# Nanobody variants against the β-sheet of HPr

The nanobody covers a β-sheet face of the phosphocarrier protein HPr from Streptomycetaceae, along with the N-terminus, a turn between two strands and part of a neighboring helix. This surface mixes aliphatic side chains with threonines and several acidic residues.

Target sequence: MAETTVTIASPGGLRVRPASRIVQEAKGYVSDIRFLVDGKEASAKSLFSLQMLEMSHGKEIVIVANGHDEQTAVEAMAKLVESVVV

Starting nanobody: EVQLVESGGGLVQPGGSLRLSCAASGFPVRKFFISWVRQAPGKGLEWIGRIYDERRINYNPSLKSLVTISRDNSKNTLYLQMNSLRAEDTATYYCARAAPGTVVIPDDVTKLHYWGQGTTVTVSS

Modelled complex:
Amino acid sequence: MAETTVTIASPGGLRVRPASRIVQEAKGYVSDIRFLVDGKEASAKSLFSLQMLEMSHGKEIVIVANGHDEQTAVEAMAKLVESVVV
Amino acid sequence: EVQLVESGGGLVQPGGSLRLSCAASGFPVRKFFISWVRQAPGKGLEWIGRIYDERRINYNPSLKSLVTISRDNSKNTLYLQMNSLRAEDTATYYCARAAPGTVVIPDDVTKLHYWGQGTTVTVSS
């Protein structure tokens, strides 16, 4: 299981559009990918689950992935989150 | 600033038990994976395990039967419970955390950036 921690720098957080991008990217990986925020978790492959997380500006999130491509998946998710600047 | 301070080390007889503490400051322990690592005299670093919460704890398979990692979020502190201690468990024990944005896999101590000073455990008759 690979993990990383990132801080949401986007002033608008990770709303529906960024969350949809996360889901689209995540579905390209075999690994089970999860976002962990304030004691809650969501599959990165489910838009509904991601929308249940409080992913606002300044929050730390932990991204975990478990599977064949877990390290690459975590790297891609972290880079995607860091790229959101809305 | 991120700080980690280990405590609870000392002299213990073989077969004994010991609980180490890792007091964190500058960040909430509940939001990060934090690892326990040890270094026996003259040896390299050996990863013991890591914790995010009670549902996400990973152990070195070689040590899994001897150790339990836990945390107390209200005290911002982690614990390492060690049982059935042997002479080969003599080491300096550290808690450590990666920098944000660093990808960490189990067993890979090379990605840990913030370290405590360590607490020394001696298992001897």

The structures and binding effects here are all computed, so read them as predictions rather than measurements. Numbering runs sequentially along each chain, without an antibody scheme.

## The CDR loops and the target's first strand

Round 1 is R56→L in CDR2. Carrying it, the binder is predicted to bind like the incumbent, which for now is the starting design. Arginine lies against target L36 and forms a salt bridge with target E41, while leucine trades both for contact with target M1. The new contact may offset the loss, or the salt bridge may be worth little. R56 stays.

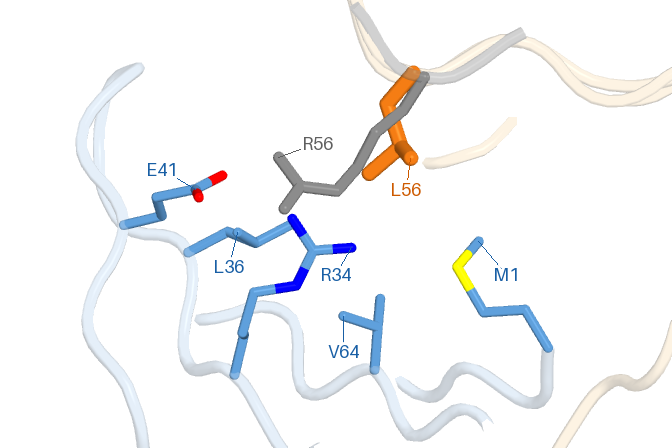
R56→L near target M1, L36 and E41, with the old side chain gray, the new one orange and target residues blue. Each close-up shows one of several predicted models, with close polar atoms joined by dashes; only those that persist from model to model count as bonds in the text.

In round 2, the G101→N variant is compared with the incumbent, and its predicted binding is equivalent. Both residues make the same backbone-to-backbone hydrogen bond from CDR3 to target T5. That bond needs no side chain, and the added amide finds no steady partner, so glycine remains.

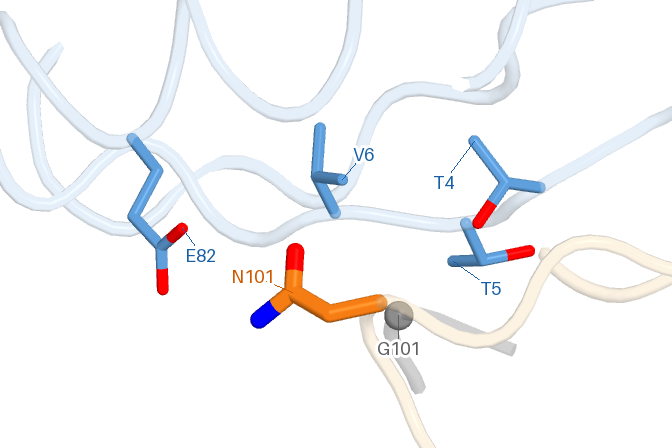
G101→N beside target T4, T5 and V6.

For round 3, my expectation is that R30→W leaves binding unchanged. Neither side chain at this CDR1 position holds a steady contact with HPr in these models. A large aromatic ring has little to offer without a surface to cover, and the mutation is dropped.

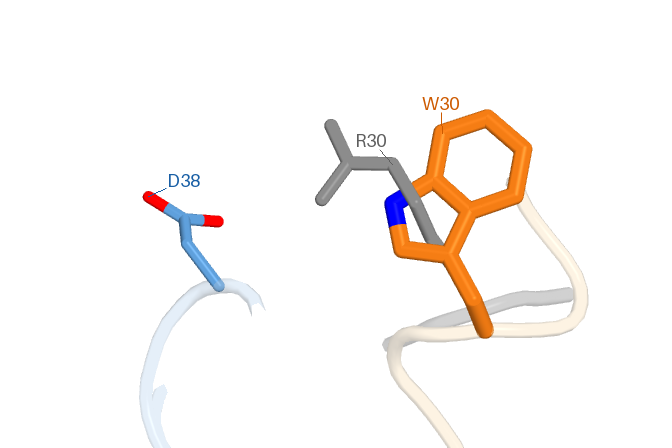
R30→W shown with target D38.

With V103→Y in round 4, the binder is predicted to bind worse than the incumbent. This CDR3 valine rests against V74 and E75 on the target's helix, whereas the tyrosine variant cannot be placed reliably. The ring is plausibly too large for the space, though there is no trustworthy structure to confirm it. Valine stays.

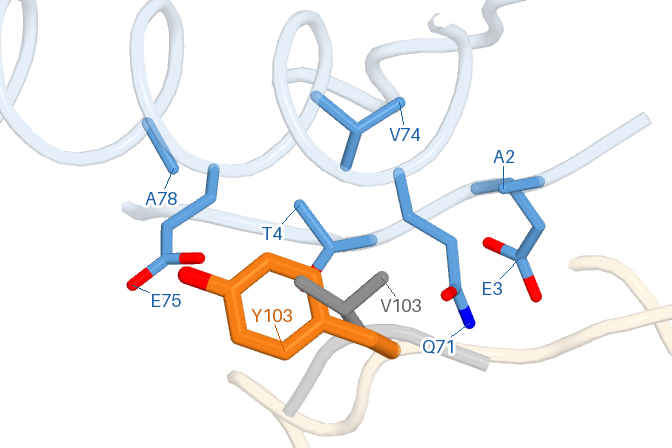
V103→Y near target T4, Q71, V74 and E75.

Round 5 sets the I105→P variant against the incumbent, and its modeled binding is about the same. The CDR3 isoleucine contacts target A2, while proline only grazes target M1, A2 and Q71. Close packing here seems dispensable, but proline brings no advantage and is not kept.

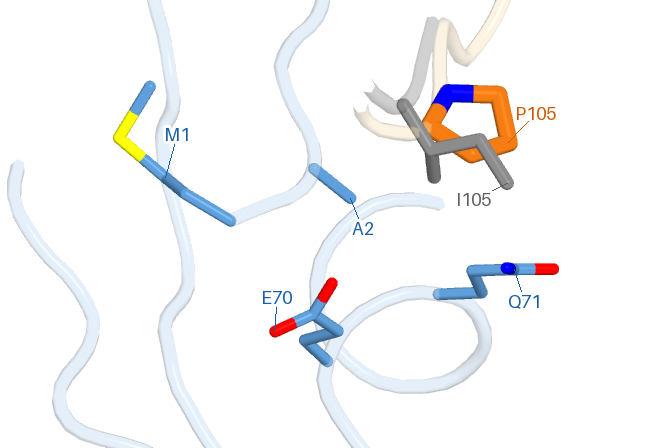
I105→P beside target M1, A2 and Q71.

In round 6, I expect G101→I to weaken binding. Glycine's backbone bonds to target T5, but with isoleucine the complex has no dependable arrangement. Since asparagine is tolerated, simply having a side chain cannot be the problem. More likely, the β-branched isoleucine crowds the site or resists a backbone shape that glycine and asparagine both allow. Glycine is retained.

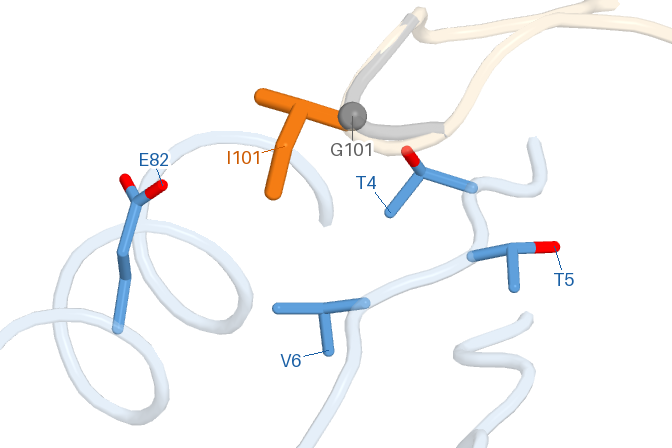
G101→I beside target T4, T5 and V6.

Carrying R55→K in round 7, the binder is predicted to match the incumbent. The CDR2 arginine only brushes target E41, and lysine makes no lasting contact. The swap preserves the positive charge and gives up very little, so the starting design remains the incumbent.

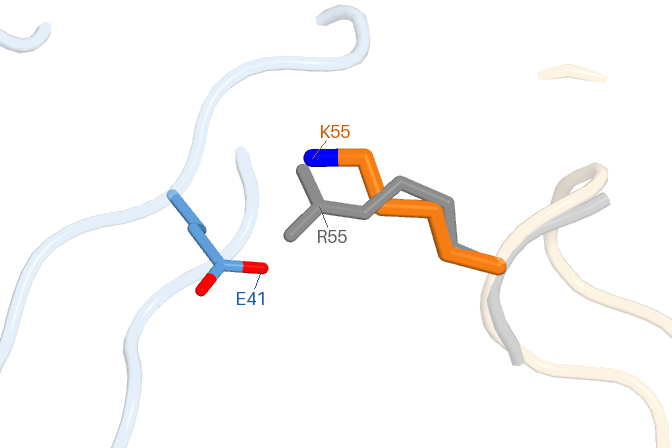
R55→K shown with target E41.

## Across the face of the sheet

In round 8, the K31→S variant is weighed against the incumbent, and its predicted binding is better. The CDR1 lysine skims target T5, D38, E60 and V62, and serine stays in light contact with all but T5.

The clearer changes are elsewhere. Binder R50 exchanges its hydrogen bond to the backbone of target M1 for a salt bridge with target E3, and binder Y52 gains a hydrogen bond to the backbone of target G39. Meanwhile, binder F33 leaves target M1 and binder V103 leaves target E75. Lysine might look well suited to such acidic surroundings, but the shorter serine may let the whole nanobody settle more favorably. S31 is carried forward.

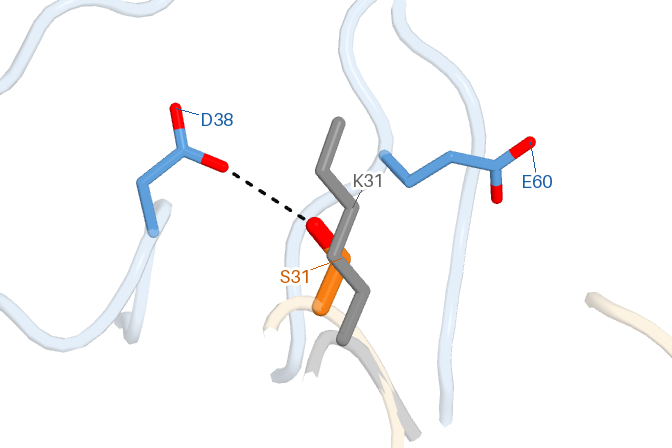
K31→S near target D38 and E60.

For round 9, my prediction is that P100→V strengthens binding. Proline in this CDR3 position hardly reaches target T5, while valine sits against target V6. The added hydrophobic contact is a reasonable explanation, and removing proline's ring may also relax the backbone next to binder G101. V100 joins the incumbent.

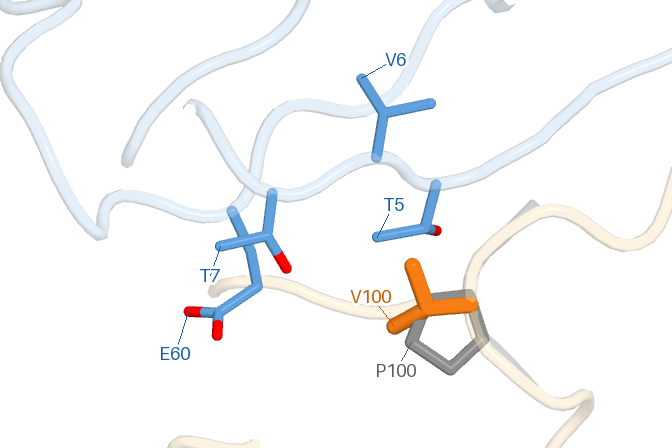
P100→V beside target T5, V6 and T7.

With R56→N in round 10, the binder is predicted to bind better than the incumbent. Arginine's contact with target L36 and salt bridge to E41 give way to hydrogen bonds with target R34 and E41. Binder F33 now reaches target L36, and binder Y52 adds hydrogen bonds to the backbone of target V37 and D38.

An amide can both donate and accept hydrogen bonds, which suits neighbors of opposite charge. Leucine, also shorter than arginine, gives no gain in the starting background, so I suspect polarity matters as well as size. N56 is kept.

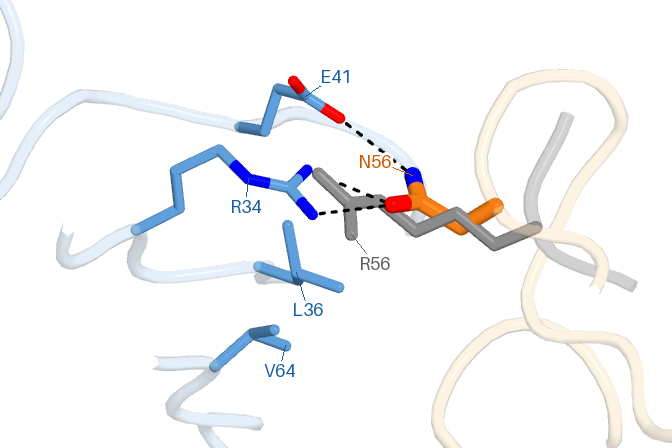
R56→N near target R34, L36 and E41.

## The rim and the target's N-terminal end

Round 11 compares the P28→S variant with the incumbent, and computed binding is equivalent. Neither residue at this CDR1 position engages HPr steadily. Elsewhere, binder Y52 loses its hydrogen bond and packing with target G39, while binder D53 is no longer close to the similarly negative target E41. The lost attraction and the relieved repulsion may cancel. Proline stays.

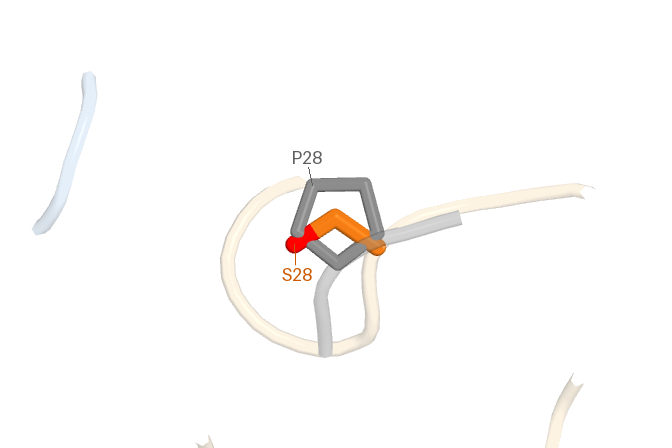
P28→S, with no target residue near enough to be drawn.

In round 12, I expect V104→I to make no real difference to binding. Both CDR3 residues lie against target E3 and share a backbone-to-backbone hydrogen bond with it. Both are also β-branched and comfortable in an extended chain. The extra carbon finds no new partner, and valine is retained.

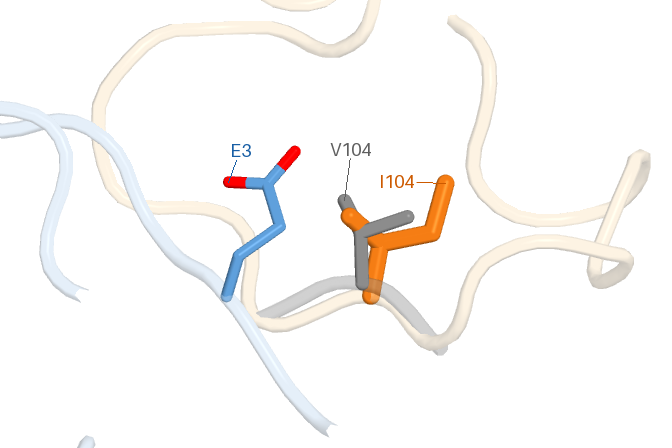
V104→I beside target E3.

Carrying N58→D in round 13, the binder is modeled as binding much like the incumbent. Either residue at this CDR2 position makes only glancing contact with target M1. The new negative charge picks up no salt bridge, and the mutation is set aside.

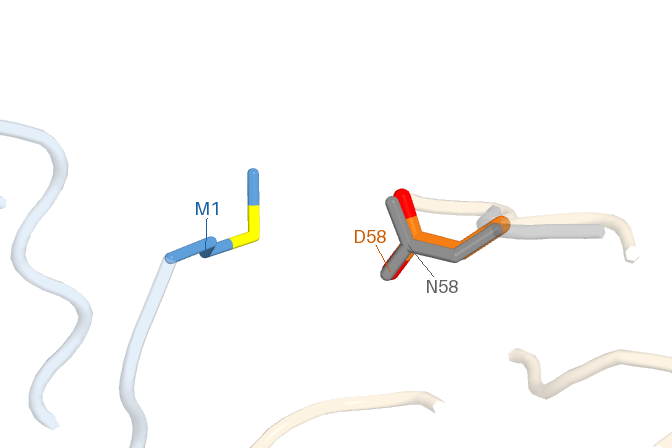
N58→D shown with target M1.

## The sheet's center and its flanks

In round 14, the F33→W variant is assessed against the incumbent, and its predicted binding is far worse. The CDR1 phenylalanine covers target E3, L36 and V62, spanning neighboring strands. With tryptophan, no convincing bound arrangement emerges. I infer that this patch fits a single ring closely and cannot take the larger indole. F33 stays.

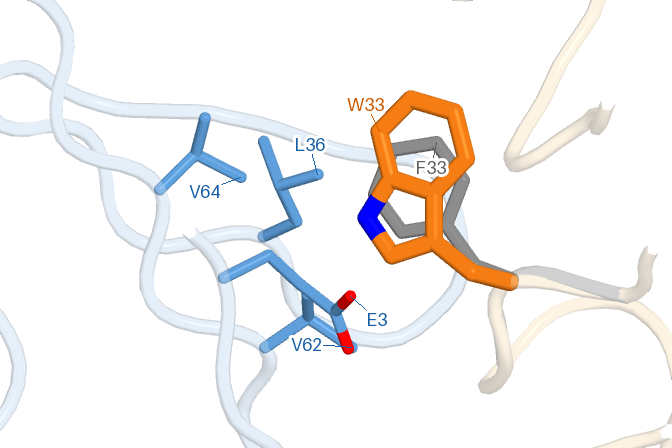
F33→W, with the variant laid onto the earlier design's pose, near target E3, L36, V62 and V64.

For round 15, my expectation is that R30→Q leaves binding where it is. In the current incumbent, this arginine forms a salt bridge with target D38, and glutamine has no steady contact to replace it. The bridge apparently contributes little, as is common where water competes for the charges. The incumbent is unchanged.

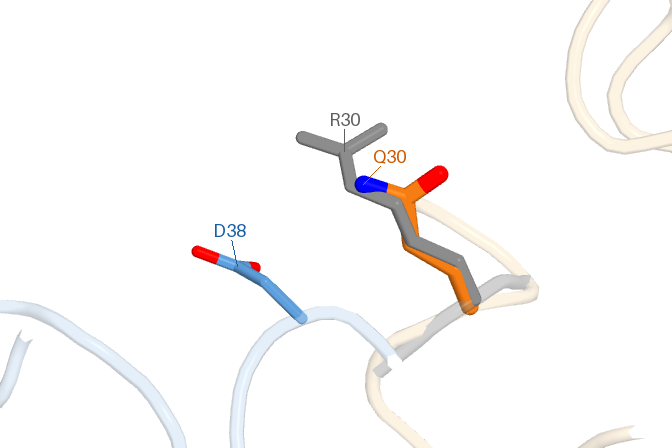
R30→Q shown with target D38.

Round 16 applies V103→Y to the binder that now has S31, V100 and N56, and it is predicted to bind far worse than the incumbent. Valine still nestles against target V74, and the tyrosine variant again lacks a reliable placement. A loss in both backgrounds supports the idea of limited room beside the helix. Valine is kept.

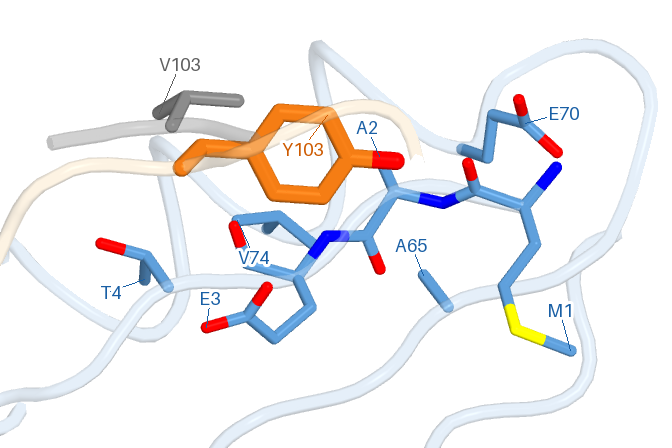
V103→Y, with the variant laid onto the earlier design's pose, near target A2, T4 and V74.

In round 17, the N56→F variant is set against the incumbent, and its modeled binding is worse. Phenylalanine leans on target L36 and E41 but cannot make asparagine's hydrogen bonds to target R34 and E41. Binder F33 shifts from target L36 to M1, binder R50 regains its bond to the M1 backbone, and binder Y52 loses its bond to target V37.

Binder D53 also ends up clear of target E41, but evidently that relief is not enough. Taken with arginine and leucine, this suggests that the site prefers compact hydrogen bonding to length or hydrophobic bulk. N56 stays.

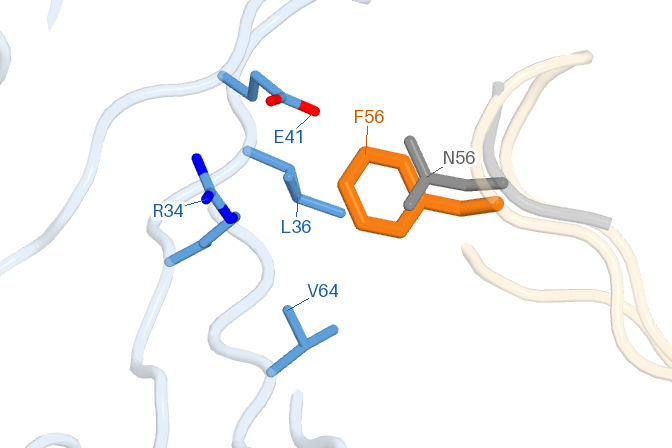
N56→F near target R34, L36 and E41.

In round 18, I predict that V100→F weakens binding. In the incumbent, valine contacts target T5 and V6, and phenylalanine keeps both while reaching target E60. Binder S31 and I105 gain packing with target E60 and Q71 respectively, binder R50 bonds to the backbone of target M1, and binder D53 no longer sits near target E41.

Against all that, binder Y52 loses its hydrogen bond to target V37. The contacts alone do not clearly explain the outcome, although the larger ring may nudge the nanobody into a poorer fit. V100 is retained.

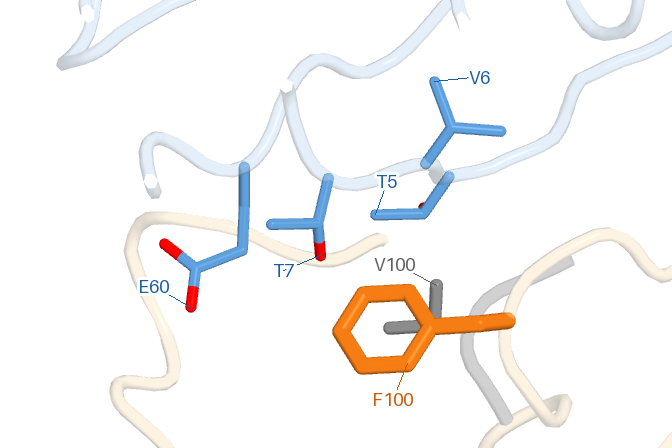
V100→F beside target T5, V6 and E60.

## The whole interface

The best-ranked variant of the series carries K31→S, P100→V and R56→N. Its predicted binding is far better than that of the starting design, and its interface is modeled with confidence.

Final nanobody: EVQLVESGGGLVQPGGSLRLSCAASGFPVRSFFISWVRQAPGKGLEWIGRIYDERNINYNPSLKSLVTISRDNSKNTLYLQMNSLRAEDTATYYCARAAVGTVVIPDDVTKLHYWGQGTTVTVSS

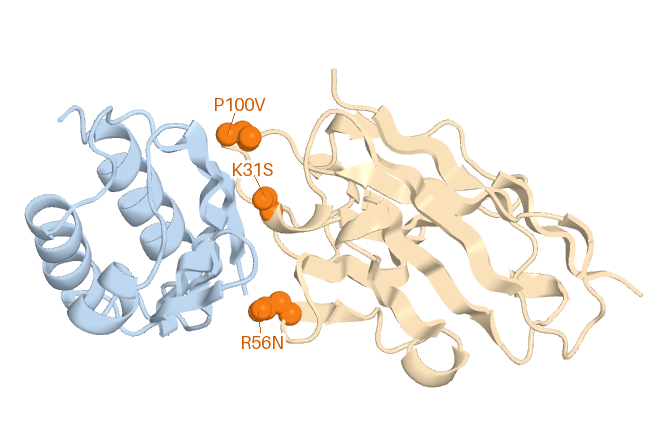
The final complex, with HPr pale blue, the nanobody pale orange and the side chains that differ from the start as orange spheres.

The predictions favor a binder that runs CDR3 along HPr's first strand, with backbone hydrogen bonds from binder G101, T102 and V104 to target T5, T4 and E3. Around those bonds, they favor compact hydrophobic side chains: valine at 100 against target T5 and V6, and valine at 103 against target V74. Binder position 101 accepts glycine or asparagine, and 104 accepts valine or isoleucine.

On the sheet, the favored design puts F33 over target E3, L36 and V62. Binder F32 covers target T5 and E60, while binder Y52 rests on target L36 and V62 and bonds to the backbone from V37 to G39. Binder R50 pairs with target E3. F32, R50 and Y52 are never mutated, so their importance is inferred from contacts alone. At the flanks, small polar residues do best, with binder S31 hydrogen bonding to target D38 in the final model and binder N56 linking target R34 and E41.

The mutations tried at binder positions 28, 30, 55, 58 and 105 make little predicted difference. What the predictions argue against is bulk at the close-fitting positions: tryptophan at 33, phenylalanine at 56 or 100, isoleucine at 101 and tyrosine at 103.